Side-chain replacements in a minibinder for a bacterial nucleotidyltransferase

The target is a bacterial nucleotidyltransferase family protein.

Target sequence: MQIHQDLSLAEIAAIVSDALTKADIIAILTGGGVVTVYSENEYQSDDLDFISPASSQKLEQAMSQLGFSKEGRYFIHPHTNYYVEFPPSPLMIGEEYIDYRECTVQKIGELDLHILTPTLCVMDRLAAFYHWNDRQSLDQAVMVAKRHPIDFQKVKSWSRKEKHQQKYQDFLDSLEN

Starting binder: MREYLEKELEKVKQEFLEYMREEGIYNYSRRSLEMFPDWLKENYPELYEDEEFQEILEDFMNQ

This is the structural model for those sequences.
């Protein structure tokens, strides 16, 4: 599929994810772009973060096949305003390492997008709220949790390990409003 | 006034988070937060030494 200016963040992410998979590159969409996917664009991110263990050289080759060019740590394309970044492995949410096999695939059109689960997305946003008091990230976690089933026992257990049981309660309180 | 300094904290917080990404640190954690005061002292020494800002910073760090 060709990248053009009318594509949404989710469509660009799926094109990138599917192409990386076909090149035998493991890559998982993380960060604010996941909220965009699970909130059906209620929250709109400007960038895409894919966690990958692949080398910079392999990633650059695959991305150039899609028409992206590297500018510093970002990949940019003349036909989209979304930029792509590859944070280094391993995938971490707060202080917890996440196995790539815990992640999921979302169908976007006919393409496979390798992405965090809604539960992991909530945890990722809550990590910013817990440790950096980022209330915008709390709002994003609530957006996702209102739209998708969340494993609340997993989030609760992880919140205890992160030593933020009170902020977990704040998250639950925000969900009821 | 305190409102001004709280806006300054938010500004330098976002700059520090970008610095962390440049250093390859993308996860939000208490461990990464604890690097913030030393970074402030190095990069914003006049703000860091402001006594009222130190109260604001302490409140933020002990949230």
């Amino acid at each position: 599929m060709q990248i053009h200016q009318d594509l949404s963040l989710a469509e660009i992410a799926a094109i990138v994810s599917d192409a990386l998979t076909k090149a035998d590159i493991i890559a998982i969409l993380t960060g604010g772009g996941v909220v965009t996917v699970y909130s059906e664009n209620e929250y709109q991110s400007d960038d895409l973060d894919f966690i990958s263990p692949a080398s910079s050289q392999k990633l650059e080759q695959a991305m150039s096949q899609l028409g992206f060019s590297k500018e510093g740590r970002y990949f940019i394309h003349p036909h989209t305003n979304y930029y792509v970044e590859f944070p280094p492995s391993p995938l971490m949410i707060g202080e917890e390492y996440i196995d790539y096999r815990e992640c999921t695939v979302q169908k976007i059109g006919e393409l496979d997008l390798h992405i965090l689960t809604p539960t992991l997305c909530v945890m990722d946003r809550l990590a910013a709220f817990y440790h950096w008091n980022d209330r915008q990230s709390l709002d994003q976690a609530v957006m996702v949790a209102k739209r998708h089933p969340i494993d609340f026992q997993k989030v609760k257990s992880w919140s205890r390990k992160e030593k933020h049981q009170q902020k977990y309660q704040d998250f639950l309180d925000s969900l009821e409003n | 006034m305190r409102e001004y300094l709280e806006k300054e904290l938010e500004k330098v917080k976002q700059e520090f988070l970008e610095y962390m990404r440049e250093e390859g640190i993308y996860n939000y954690s208490r461990r990464s937060l604890e690097m913030f005061p030393d970074w402030l002292k190095e990069n914003y020494p006049e703000l860091y030494e402001d006594e009222e800002f130190q109260e604001i910073l302490e409140d933020f760090m002990n949230q």

Every structure and binding outcome here is a computed prediction, with no experimental measurement behind it.

Problem: Round 1 replaces R with K at position 21, in the binder's first helix. Is this variant predicted to be the better binder?

Solution: No, it is predicted to be worse. Binder R21 forms salt bridges with target D49 and E85. Lysine keeps the charge but loses both bridges, while staying near the target's positive R73. The backbone hydrogen bond from binder R30 to target H131 also goes. The starting binder remains the working design, which changes only when a round improves on it.

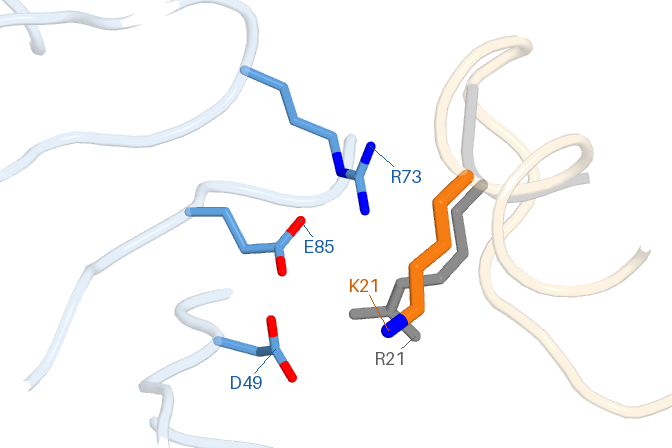
R to K at position 21 near target D49, R73 and E85, with the old side chain gray, the new one orange and target residues blue. The close-ups each come from a single predicted structure, whose polar contacts are dashed; only those that persist from model to model count as bonds in the text.

Problem: Would you expect E to K at position 3, early in the first helix, to loosen the binder's hold?

Solution: Yes, the predicted hold loosens. Neither side chain makes lasting contact with the target. Binder R30 loses its bond to target H131, but the contacts do not explain how this charge reversal acts.

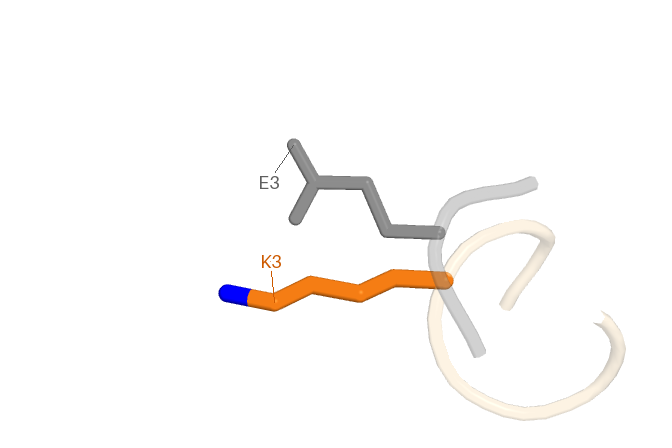
E to K at position 3, with no target residue close enough to draw.

Problem: Does R to I at position 31, in the second helix, help or hurt?

Solution: It hurts predicted binding. Binder R31 lies against target E95 and forms a salt bridge with it, whereas the uncharged isoleucine only grazes it. The missing charge pair is a likely cost, and binder R30 again loses its bond to target H131.

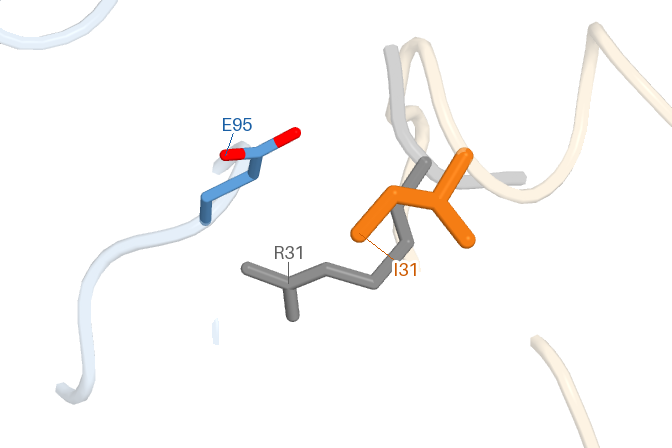
R to I at position 31, beside target E95.

Problem: Round 4 combines R to K at position 21, Y to Q at loop position 28 and L to Y at position 33 in the second helix. Relative to the working design, is this a tighter or a looser binder?

Solution: Much looser, by prediction. Binder K21 again lacks the salt bridges. The ring of binder Y28 rests on target A127, A128 and W132, while glutamine reaches only A128, hydrogen bonding to its backbone. Binder Y33 keeps target W132 and adds H131, but binder Y26 leaves target E85 and P88. No single replacement can be blamed for the size of the drop.

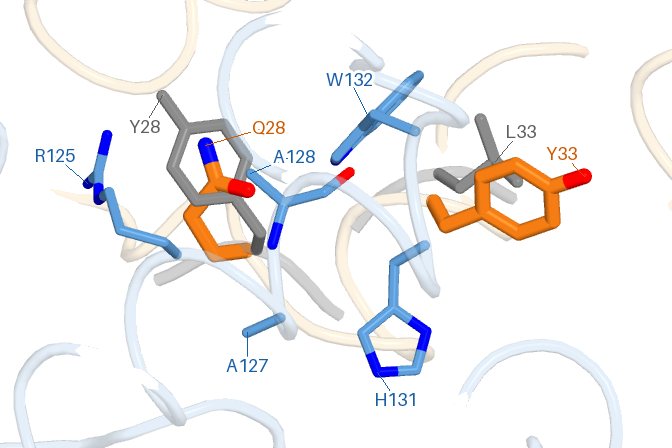
Y to Q at position 28 and L to Y at position 33, near target A127, A128, H131 and W132.

Problem: If we swap G to S at position 24, in the loop after the first helix, does the binder hold on any differently?

Solution: Yes, its predicted hold is far weaker. Binder G24 only brushes target P88, and serine sits against it, while the bond from binder R30 to target H131 disappears. The loop may need glycine's backbone freedom or small size more than an added contact.

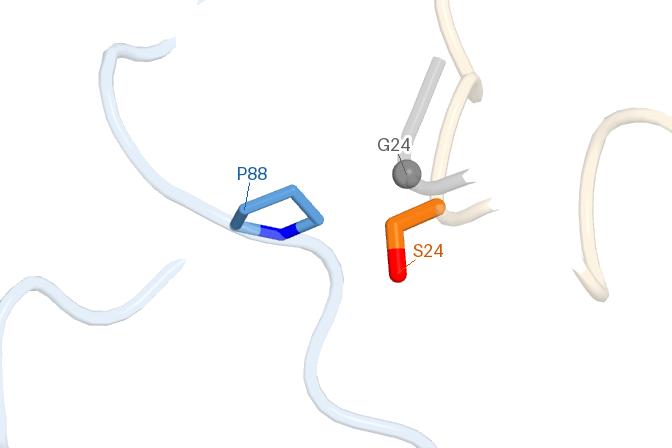
G to S at position 24, beside target P88.

Problem: Is there any binding benefit from N to W at position 27, in the same loop?

Solution: None; it is a predicted liability. Binder N27 touches target M92 and hydrogen bonds to the backbone of target G94. Tryptophan trades these for a bond from its own backbone to target W132, and binder Y26 loses target E85. The bulky ring probably makes the loop settle differently.

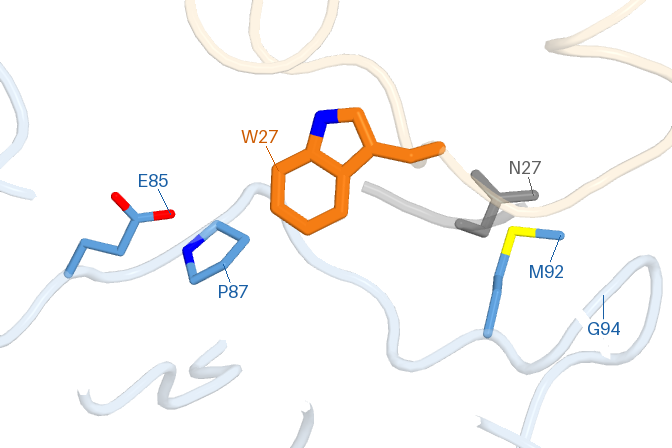
N to W at position 27, with target E85, P87, M92 and G94.

Problem: Is the variant with Y to P at loop position 26 predicted to be the better binder?

Solution: No, it is predicted to be far worse. Binder Y26 hydrogen bonds to target E85 and lies against E85, P87 and P88. The variant cannot be placed reliably, so its contacts are unknown. Proline removes the aromatic ring and hydroxyl and restricts the backbone, any of which could matter.

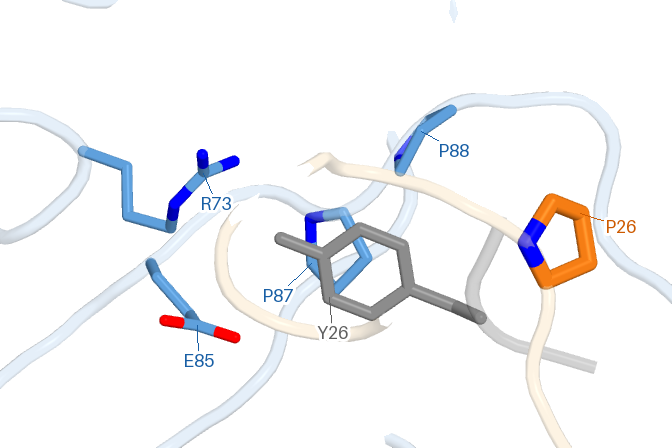
Y to P at position 26, with target R73, E85, P87 and P88.

Problem: Would you expect S to F at position 32, in the second helix, to loosen the hold?

Solution: Yes, the modelled hold loosens. Phenylalanine, like serine, only skims target W132, so its bulk seems to buy little. Binder S29 gains a backbone hydrogen bond to target W132 as binder R30 loses its bond to target H131.

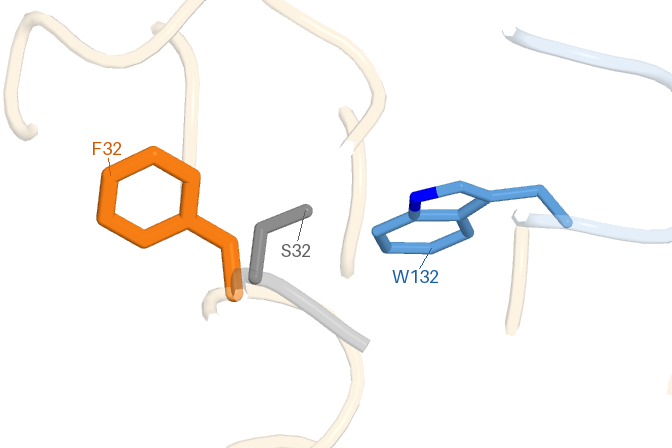
S to F at position 32, near target W132.

Problem: Does N to Y at loop position 27 help or hurt?

Solution: It hurts predicted binding badly. As with tryptophan, contacts with target M92 and G94 give way to a backbone bond to target W132. Binder Y26 now loses target P87 as well as E85. Both results suggest that a large aromatic ring fits position 27 poorly.

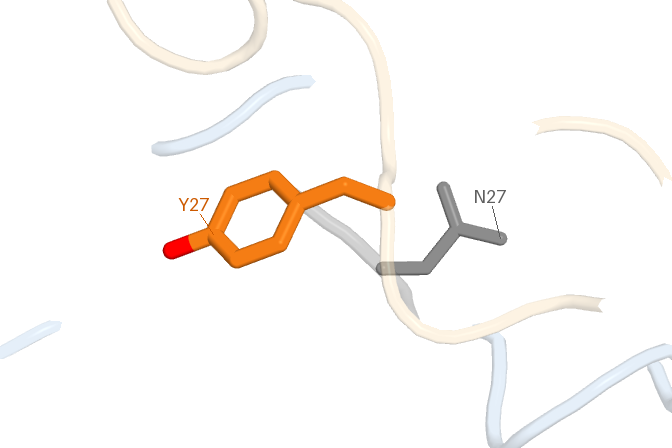
N to Y at position 27, with the old binder laid onto the new pose and no target residue close enough to draw.

Problem: Round 10 makes K to W at position 13 and L to W at position 17, both in the first helix, plus L to I at position 33. Is binding tighter or looser than in the working design?

Solution: It is predicted to be far looser. All three original side chains touch target W132, and binder K13 also hydrogen bonds to its backbone. The variant has no dependable placement. Two added tryptophans may crowd the site, though the replacements are not tested separately.

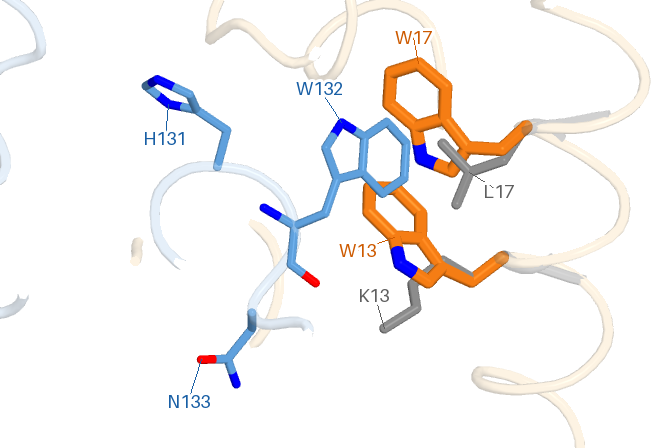
K to W at position 13 and L to W at position 17, laid onto the earlier design's pose near target H131, W132 and N133.

Problem: If we swap F to L at position 16, in the first helix, does the hold change?

Solution: Yes, the binder is predicted to lose some hold. Both side chains contact target W132. With leucine, binder M20 and S29 also reach W132, while binder R30 loses its bond to target H131. The aromatic ring may fit the tryptophan better, but the contacts leave the cause open.

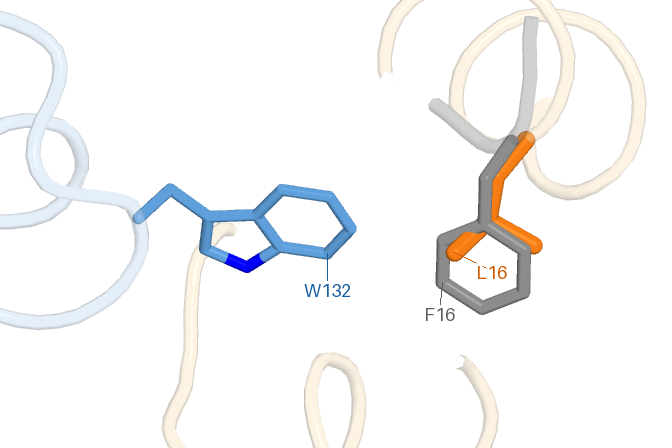
F to L at position 16, beside target W132.

Problem: Is there any benefit from combining L to F at position 17, Y to F at position 28 and S to K at loop position 29?

Solution: None; predicted binding is weaker. Binder F17 keeps target W132 and adds D134, and binder F28 preserves the tyrosine's contacts. Binder K29 gives up target G94 but gains a salt bridge with E95 and a backbone bond to W132. Meanwhile, binder K13 and F16 no longer rest on target W132, and binder E22 loses its bridge to target R73. These losses may outweigh the gains.

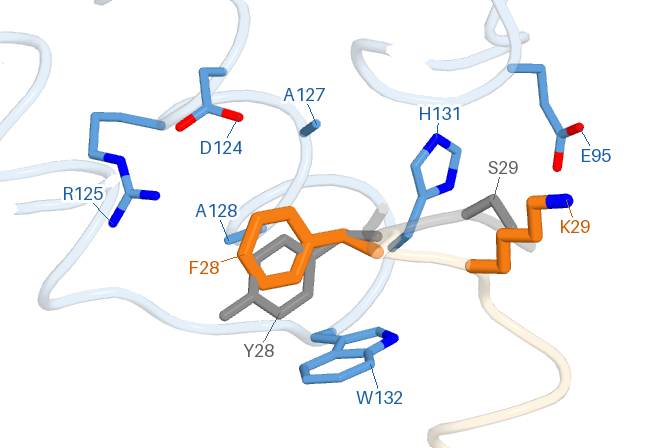
Y to F at position 28 and S to K at position 29, near target E95, A127, A128 and W132.

Problem: Is the variant with E to D at position 18, in the first helix, predicted to bind better?

Solution: No, it is predicted to be much worse. Binder E18 forms a salt bridge with target R73, whereas aspartate makes no persistent contact. With the same charge but one less methylene group, it probably falls short.

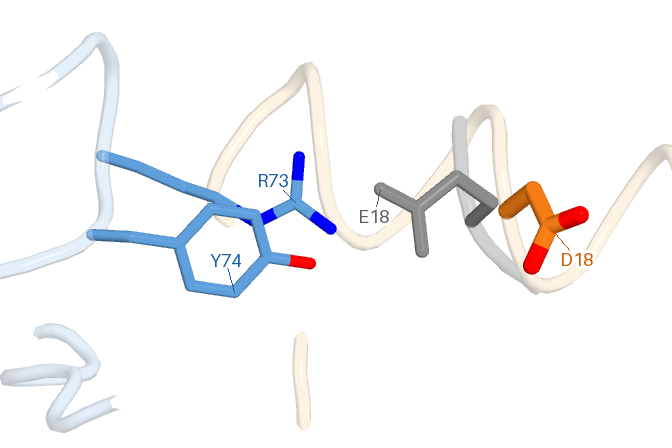
E to D at position 18, near target R73 and Y74.

Problem: Would you expect L to I at position 17, E to G at position 18 and F to L at position 60, in the fourth helix, to loosen the hold?

Solution: Yes, the predicted hold loosens greatly. Binder positions 17 and 60 still touch target W132, but glycine cannot bridge to target R73, and binder R31 loses its bridge to target E95. Glycine can also destabilize a helix. This fits a need for binder E18 without isolating it.

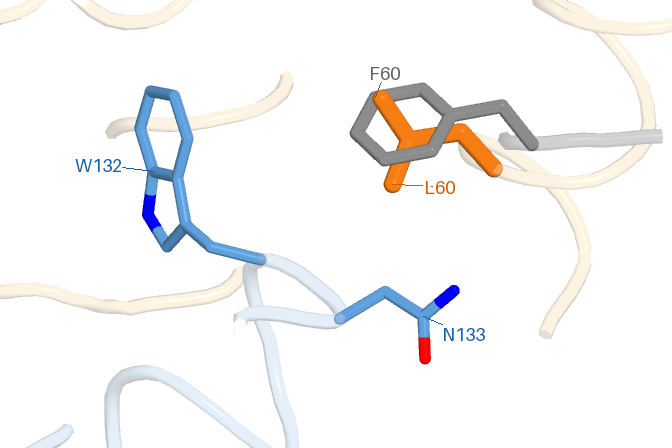
F to L at position 60, near target W132 and N133.

Problem: Does L to V at position 33, in the second helix, help or hurt?

Solution: It helps predicted binding greatly, and this variant becomes the working design. Leucine contacts target W132, while valine contacts both H131 and W132. Binder Y26 also shifts from target E85 and P87 to M92 and G94, hydrogen bonding to the G94 backbone. The shorter side chain may let the helix sit closer and the loop find a better seat.

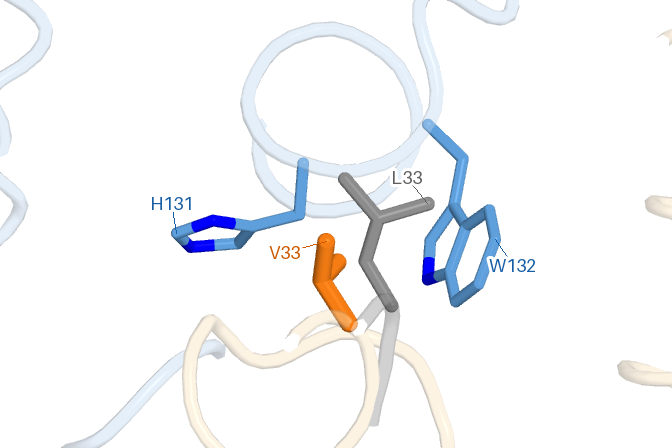
L to V at position 33, beside target H131 and W132.

Problem: Round 16 makes E to K at position 3, R to K at position 21 and N to P at position 27. Relative to the new working design, is this a tighter or a looser binder?

Solution: Tighter, by prediction, and all three replacements join V33 in the working design. Binder position 3 still has no lasting target contact. Binder K21 gives up the bridges to target D49 and E85 and leans on R73. Binder N27 by now bonds through its backbone to target W132, and proline keeps that bond, while binder M20 gains contact with W132.

Proline may steady the loop in a shape it has already adopted. Both lysine replacements do worse when tried singly in the starting binder, so either proline offsets them or their effects differ in this setting. The round cannot separate these possibilities.

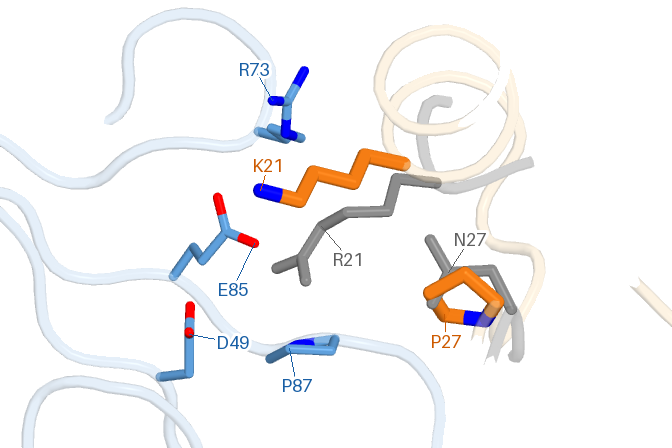
R to K at position 21 and N to P at position 27, with target D49, R73, E85 and P87.

Problem: If we swap L to I at position 17, Y to K at loop position 44 and M to L at position 61 in the fourth helix, does the binder hold on any differently?

Solution: Yes, its predicted hold falls sharply. Binder L17 touches target W132, whereas binder Y44 and M61 have no regular target partner. No trustworthy bound arrangement emerges for the variant. A disturbance of the binder's own fold is possible, but unproven.

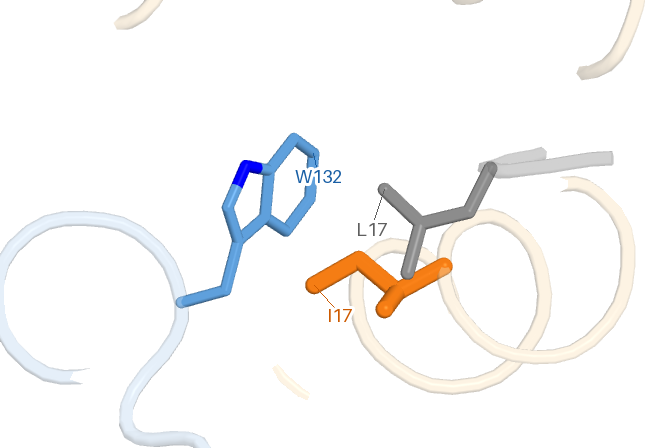
L to I at position 17, near target W132.

Problem: Is there any benefit from Y to N at position 26, V to S at position 33 and Q to S at position 63, the binder's C terminus?

Solution: None; together they are a large predicted liability. Binder Y26 lies along target M92, I93 and G94, and binder V33 meets target H131 and W132. Binder Q63 hydrogen bonds to target K167 and the H131 backbone. The variant's position is too uncertain to assign contacts, but these small polar side chains probably cannot fill the same roles.

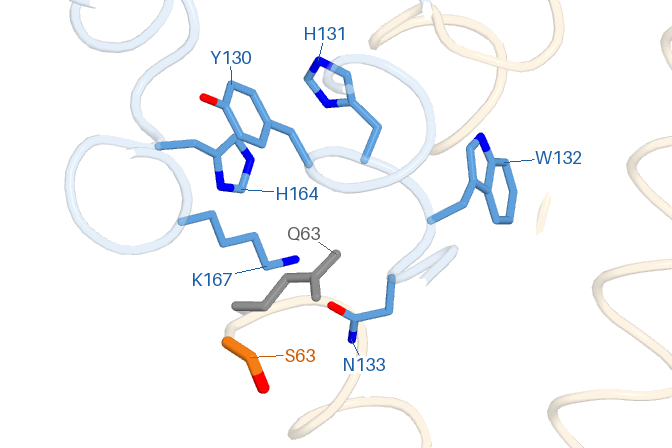
Q to S at position 63, laid onto the earlier design's pose near target H131, N133 and K167.

The best design overall comes from round 16 and is predicted to bind far better than the start, with a confidently modelled interface. It carries E to K at position 3, R to K at position 21, N to P at position 27 and L to V at position 33.

Final binder: MRKYLEKELEKVKQEFLEYMKEEGIYPYSRRSVEMFPDWLKENYPELYEDEEFQEILEDFMNQ

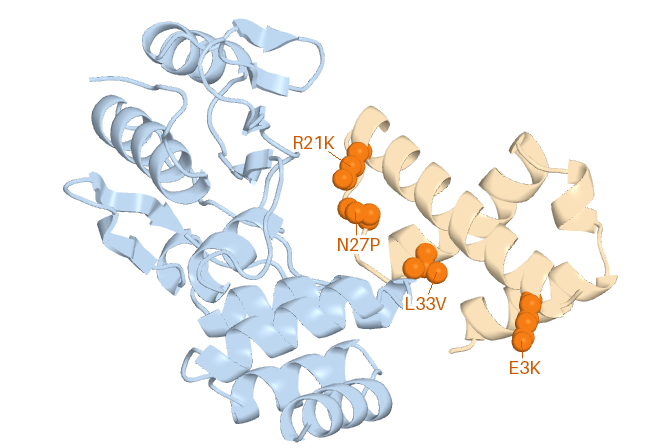
The final complex, with the target pale blue, the binder pale orange and side chains that differ from the start as orange spheres.

The predictions favor a largely hydrophobic cradle around target W132, built from binder K13, F16, L17, M20, Y28, V33, F36 and F60. Fit appears to matter more than bulk, with compact valine preferred over leucine at position 33 and phenylalanine preferred over leucine at 16. Target R73 is met by binder E18 and E22, and glutamate's reach seems important at 18.

In the binder's loop, the predictions favor glycine at 24 and tyrosine at 26, whose ring ends up along target M92 to G94, and they accept proline at 27 in the final combination. Binder R30 and R31 bond through their backbones to target E95, and the polar Q63 ties the binder's tail to target H131 and K167. The predictions argue against large aromatics at binder positions 27 and 32, isoleucine at 31, a shorter side chain at 18, and combinations that add bulky rings around target W132.